Mutations in an antibody Fv against a Bacillales cytoplasmic protein

The starting design is an antibody Fv that sits mainly on a helical stretch of its target, a cytoplasmic protein from Bacillales. All structures and outcomes here come from computational predictions of the interface, not from measurements.

Target sequence: MIKKQAILLNQCVAQVKGNVVSDMDGEKVMLSIKNGKYYNLGKMGGVIWELIEKPISVTELVTTLISEYEVEQLQCEGQVLSFLEMLLEEELVEVK

Starting design: VH: EVQLVESGAEVKKPGSSVKVSCKASGGTFLDYTFSWVRQAPGQGLEWMGRIFPFLGYARYAQKFQGRVTITADESTSTAYMELSSLRSEDTAVYYCAREVIIKEDPIIEYWGQGTTVTVSS VL: QSALTQPASVSGSLGQSVTISCTGTSSDIGDDNVVSWYQQHPGKAPNLMIYDTNRPSGVSNRFSGSKSGNTASLTISGLQAEDEADYYCSSEISVGVYVFGGGTKLTVL

Backbone model:
Amino acid sequence: MIKKQAILLNQCVAQVKGNVVSDMDGEKVMLSIKNGKYYNLGKMGGVIWELIEKPISVTELVTTLISEYEVEQLQCEGQVLSFLEMLLEEELVEVK
Amino acid sequence: EVQLVESGAEVKKPGSSVKVSCKASGGTFLDYTFSWVRQAPGQGLEWMGRIFPFLGYARYAQKFQGRVTITADESTSTAYMELSSLRSEDTAVYYCAREVIIKEDPIIEYWGQGTTVTVSS
Amino acid sequence: QSALTQPASVSGSLGQSVTISCTGTSSDIGDDNVVSWYQQHPGKAPNLMIYDTNRPSGVSNRFSGSKSGNTASLTISGLQAEDEADYYCSSEISVGVYVFGGGTKLTVL
């Protein structure tokens, strides 16, 4: 059995619409009415969330992040992919 | 040189909370993920949860969901684990562990010395 | 959450080889799961010995890892007295979520 759908660096991801998002002291908190859950995306999760409002490739997302933050590319890729896969598991993002 | 230095041993009463710190040195703090793993006397390793400090995001083992909070402070290069509603079963050594992404997978690479938490009435 | 199953103990004589198994469900140990192995001497923190089939820098080439079906294996060749320890496997069973096996005590005879 495949553990779950993997997101590839060349694939595009985008927000699933219909979630309620608020900024709280620079962190984003999301209510998924569908899932009945709150998600604290934090500051960087909130930045990523904004960047995927429209479809964007994971490669382009990572390039944007490493241009603005001090993080090594391989580590950024791994963390971003892990984050997006967690959101995909919760049906908060979609792969285009 | 990687070092993970945990806070000192604690003795706690049932129903209270404990917060263990893990100060990391060696490498850039935001490049790493940190896990917390505990080990009760004579027992095996039990993964509690992890934080991605760059993201500010944590995941928890289902057993601890609702009782554990894992945080990180980049300015001090320190990860924290707080466990609430302590019971005698929570008596254990609590390890912090540093992970690195290797070929898209987080791998626990280094361990702290462990913090003994004793819960007794 | 599923447990990873390890034998409680294994033994071998100096210079021989032993294999420690780690079995899970197909979702816990499969093609997409990285299984890691840790060595723990009494009173000390664990040490990473194997991640998937790779050895970290500084780990003796006497240690090797393999995976077939839903079973991962740690093989220790040329057993030495210092290899006597507890050994744990781990797997990332879903994104960001880990589990450890119950541990195996290795006795060197």

Numbering is sequential along each chain. In CDR-H2, heavy-chain F52, L55, Y57 and R59 together cover target Q79, S82, F83 and M86, while heavy-chain F54 reaches target M44, Y69 and V71. Heavy-chain L30, D31 and I101 hydrogen-bond to target Q79, E72 and Q75, respectively. Light-chain E92 forms a salt bridge and a backbone hydrogen bond with target K3, and light-chain V95 rests against target K4 and E85.

Each trial mutates the template, meaning the best design so far, and is compared with it.

1. For light-chain S94->D, the interface is predicted to bind about as well as before. This CDR-L3 serine only grazes target K4. The aspartate puts a negative charge near target E89, and light-chain E92 loses its backbone hydrogen bond to target K3. Neither change appears to cost much, and the template stays.

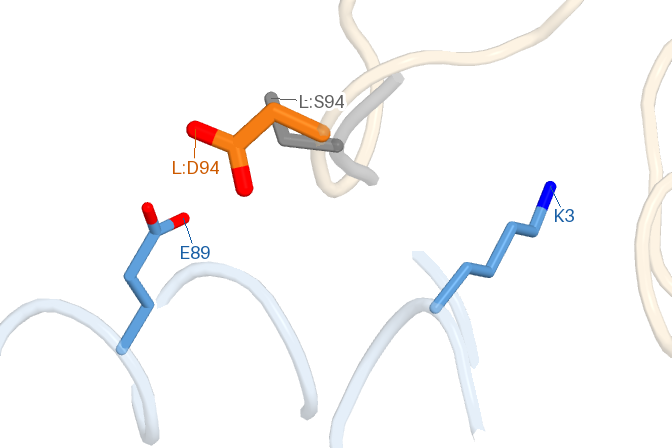
Light-chain S94->D with target K3 and E89, showing the old side chain in gray, the new one in orange and target residues in blue. Dashes in these pictures mark polar contacts in a single prediction; the text goes by what most predictions agree on, which may be fewer bonds.

2. For heavy-chain D31->Y, we'd expect weaker binding than the template's. This CDR-H1 aspartate hydrogen-bonds to the backbone of target E72 and lies against target Q75. The tyrosine variant cannot be placed reliably, so its contacts are unknown, but giving up a small hydrogen-bond acceptor for a bulky ring is a plausible cause. Aspartate stays.

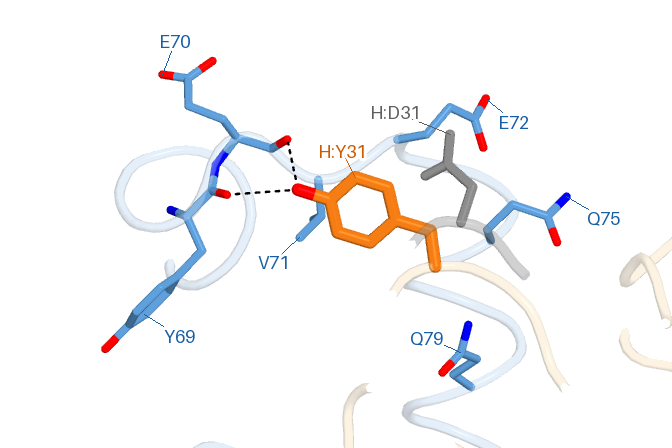
Heavy-chain D31->Y with target Y69, E70, V71, E72, Q75 and Q79.

3. Heavy-chain F54->I seems, as modelled, to bind about as strongly as the template. Isoleucine keeps target V71 but trades target M44 and Y69 for C76 and Q79, adding a backbone hydrogen bond to the latter. Elsewhere, heavy-chain L30 gains target V71, heavy-chain L55 leaves target Q79, and heavy-chain E104 comes near the like-charged target E85. Gains and losses may cancel, and the mutation is not kept.

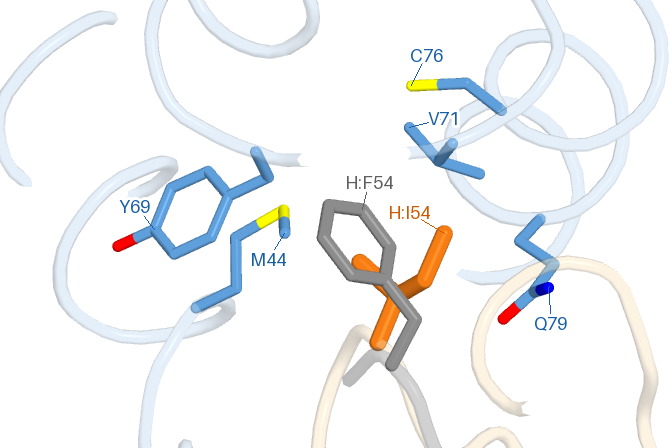
Heavy-chain F54->I with target M44, Y69, V71, C76 and Q79.

4. The heavy-chain T28->I variant keeps its predicted affinity. Threonine in CDR-H1 hardly reaches target E70, whereas isoleucine settles against it. Heavy-chain F54 also picks up target L65, but light-chain E92 loses both polar links to target K3. The added packing brings no net benefit, so the template is unchanged.

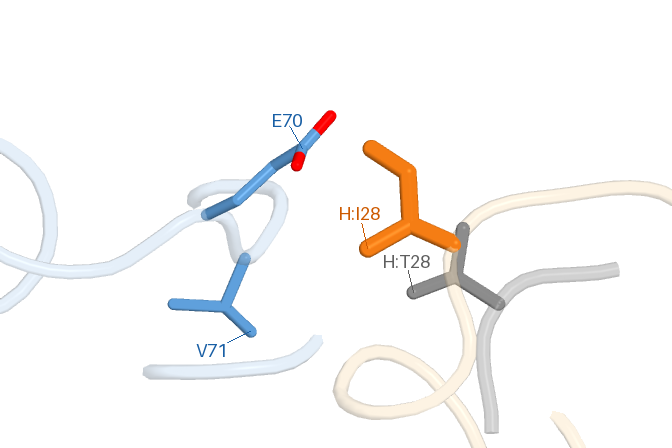
Heavy-chain T28->I with target E70 and V71.

5. With heavy-chain D31->W, predicted binding deteriorates sharply. The aspartate that engages target E72 and Q75 is gone, and the model offers no trustworthy placement for the tryptophan variant. Since it fares even worse than tyrosine, limited room beside this target loop is a reasonable inference. The mutation is dropped.

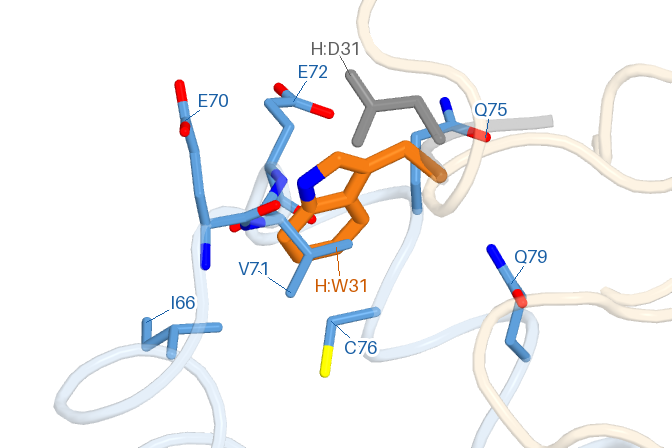
Heavy-chain D31->W, laid onto the earlier design's pose, with target residues including V71, E72, Q75 and Q79.

6. For heavy-chain L55->F, the predicted outcome is essentially no change in affinity. Leucine contacts target Q79 and F83, and phenylalanine keeps both while extending to target M44, I48 and V80. Light-chain E92 again loses its backbone hydrogen bond to target K3. This largely nonpolar patch seems to accept the ring without rewarding it, so leucine stays.

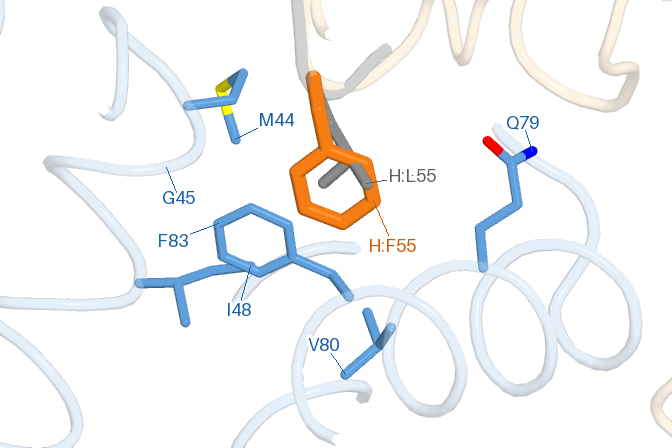
Heavy-chain L55->F with target M44, G45, I48, Q79, V80 and F83.

7. For heavy-chain E104->H, the modelled interface binds better. Neither side chain at this CDR-H3 position holds a consistent target contact, so direct contacts don't explain the gain. Heavy-chain F54 adds target L65 and C76, while light-chain E92 loses its backbone hydrogen bond to target K3. Removing a negative charge near an acidic helix may help. This variant becomes the template.

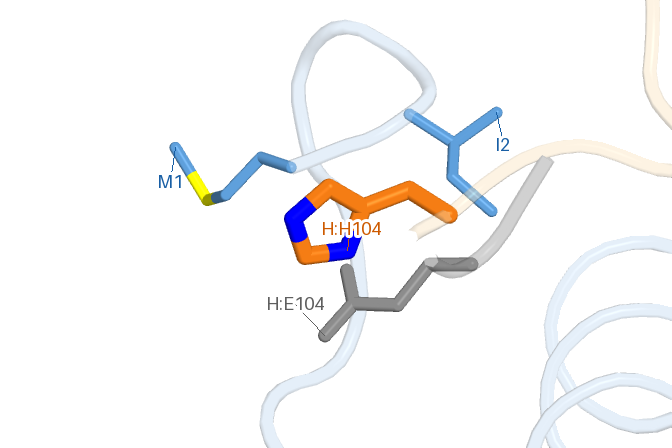
Heavy-chain E104->H with target M1 and I2.

8. For light-chain D32->R, we'd expect binding on par with the template's. The CDR-L1 aspartate lies against target I2, while arginine merely brushes target A6. That a charge reversal matters so little suggests this contact with the target's N-terminus is peripheral. The template stays.

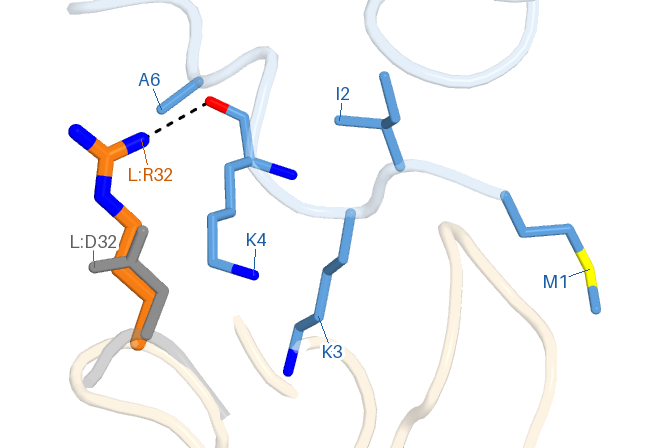
Light-chain D32->R with target M1, I2, K3, K4 and A6.

9. Light-chain E92->D appears in the prediction to bind about as strongly as the template. In this template the glutamate has no stable target contact, and the shorter aspartate finds none either. Heavy-chain F54 loses target C76 at little apparent cost. The mutation is not carried forward.

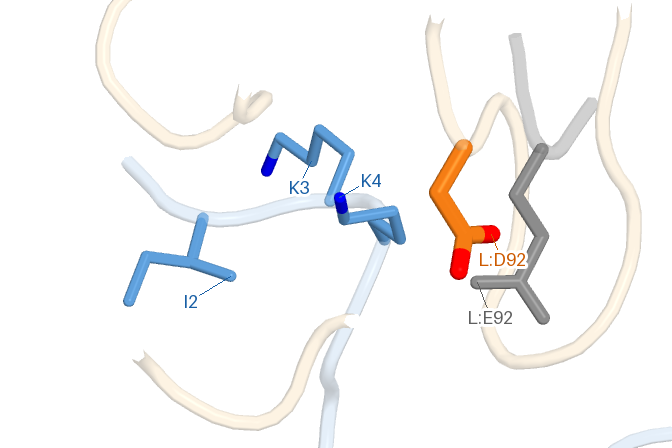
Light-chain E92->D with target I2, K3 and K4.

10. The heavy-chain H104->L variant retains its computed affinity. Leucine meets target L81, where histidine has no settled partner, but heavy-chain D31 stops packing against target Q75. The tie fits the idea that shedding glutamate's charge matters more than which of these two replaces it. Histidine stays.

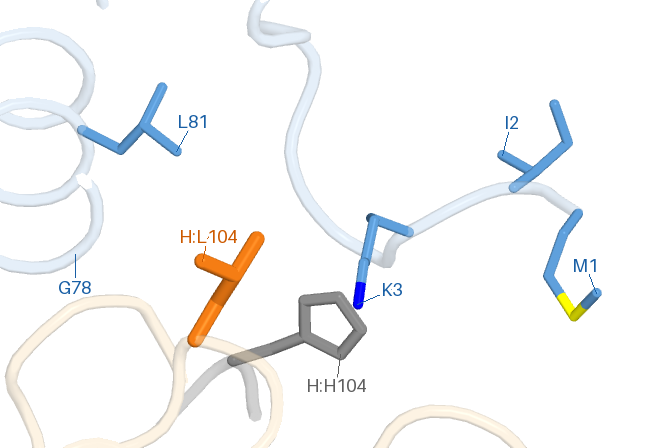
Heavy-chain H104->L with target M1, I2, K3, G78 and L81.

11. With heavy-chain I101->Y, predicted binding improves. Both CDR-H3 residues make a backbone hydrogen bond to target Q75 and cover target G78. Tyrosine shifts its other packing from target Q75 to Q79 and adds a hydrogen bond to target S82. Glycine probably leaves room on the helix for the ring, letting the hydroxyl reach the serine one turn along. Heavy-chain H104 gains target L9, while heavy-chain F54 gives up target L65 and C76. This is the new template.

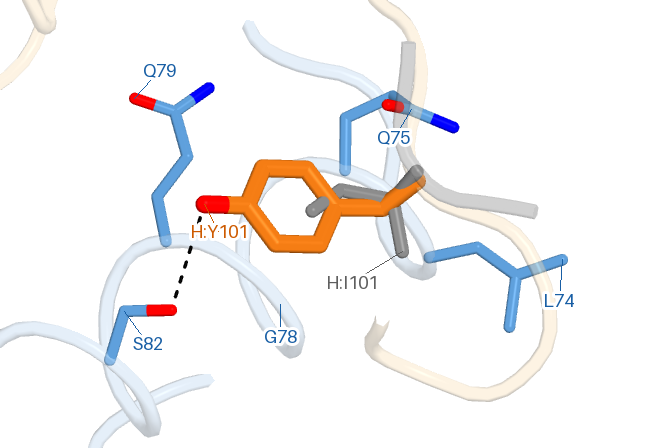
Heavy-chain I101->Y with target L74, Q75, G78, Q79 and S82.

12. For heavy-chain F54->L, the prediction is little change in affinity. Leucine keeps target Y69 and V71 and exchanges target M44 for C76 and Q79. Among other shifts, heavy-chain T28 and L30 gain target E70 and V71, and heavy-chain L55 loses target Q79. As with isoleucine, an aliphatic side chain seems able to stand in for the ring. Phenylalanine stays.

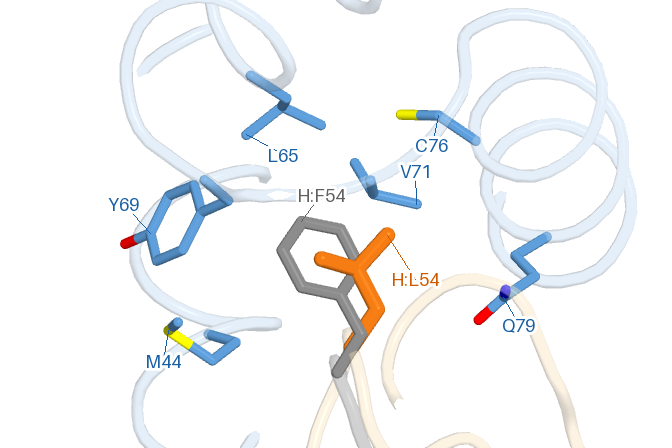
Heavy-chain F54->L with target M44, L65, Y69, V71, C76 and Q79.

13. For heavy-chain D31->E, the interface is predicted to bind worse. Glutamate preserves the charge and the hydrogen bond to the target E72 backbone, and adds a backbone hydrogen bond to target Q79. Its packing, however, moves from target E72 and Q75 to V71, and light-chain E92 loses a contact with target K4. The extra methylene probably spoils a close fit. The template stays.

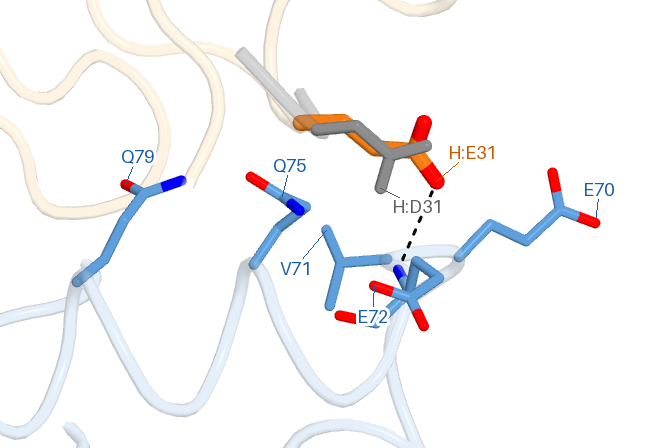
Heavy-chain D31->E with target E70, V71, E72, Q75 and Q79.

14. For heavy-chain D31->V, we'd expect weaker binding than the template's. Valine still touches target Q75 and gains a backbone hydrogen bond to target Q79, but heavy-chain L30 loses its own, and light-chain E92 leaves target K4. Though compact, valine's side chain cannot hydrogen-bond to the target E72 backbone, suggesting that small size alone is not enough. Aspartate stays.

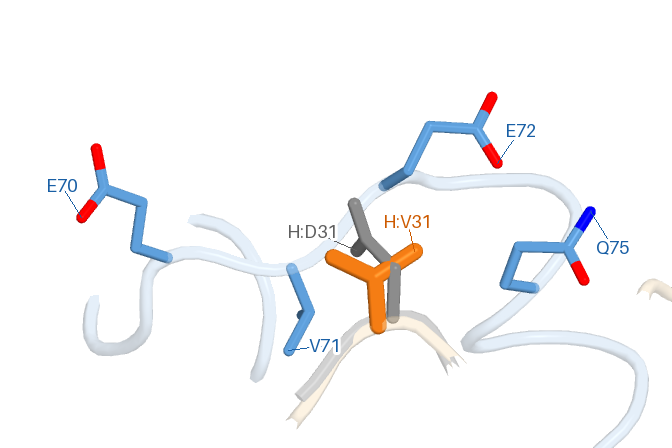
Heavy-chain D31->V with target E70, V71, E72 and Q75.

15. Heavy-chain Y57->F seems, as modelled, to bind more strongly than the template. Both rings rest on target M86, so the direct contact doesn't explain the difference, though removing a hydroxyl may make burial beside methionine cheaper. Heavy-chain F54 regains target C76, target S82 swaps heavy-chain F52 for light-chain V95, and light-chain E92 loses target K4. The mutation is kept.

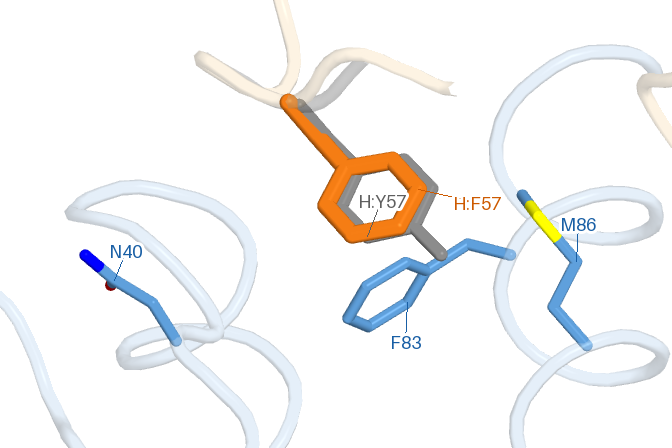
Heavy-chain Y57->F with target N40, F83 and M86.

The best design overall carries heavy-chain Y57->F, I101->Y and E104->H, and is predicted to bind far better than the start. In its confidently modelled interface, heavy-chain H104 lies against target L9, E77 and L81 and hydrogen-bonds to that glutamate, while heavy-chain R59 forms a salt bridge with target E89.

Final design: VH: EVQLVESGAEVKKPGSSVKVSCKASGGTFLDYTFSWVRQAPGQGLEWMGRIFPFLGFARYAQKFQGRVTITADESTSTAYMELSSLRSEDTAVYYCAREVYIKHDPIIEYWGQGTTVTVSS VL: QSALTQPASVSGSLGQSVTISCTGTSSDIGDDNVVSWYQQHPGKAPNLMIYDTNRPSGVSNRFSGSKSGNTASLTISGLQAEDEADYYCSSEISVGVYVFGGGTKLTVL

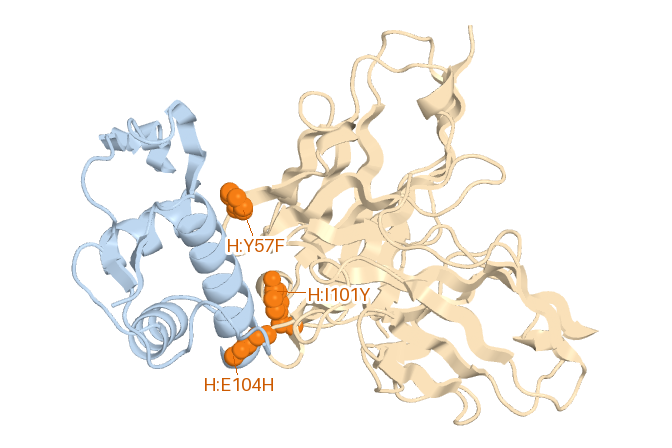
The whole final complex, with the target in pale blue, the binder in pale orange and side chains that differ from the start as orange spheres.

So what does this target want? The predictions favor a heavy chain that covers the target helix from Q75 to E89 and the loop before it. At heavy-chain 31 they favor aspartate, apparently for being both short and able to accept a hydrogen bond from the target backbone. At heavy-chain 101 they favor tyrosine, which lies over target G78 and reaches S82. Heavy-chain 104 does better without a negative charge, with histidine and leucine about level.

In CDR-H2, the predictions favor phenylalanine over tyrosine at heavy-chain 57, against target M86. Its hydrophobic neighbors are more forgiving: heavy-chain 54 takes phenylalanine, isoleucine or leucine, and 55 takes leucine or phenylalanine. The light-chain mutations tried make little difference to predicted binding.

On these predictions, avoid aromatic, longer or nonpolar replacements at heavy-chain 31 and glutamate at heavy-chain 104, and don't assume that extra packing, as at heavy-chain 28 or 55, makes a better design.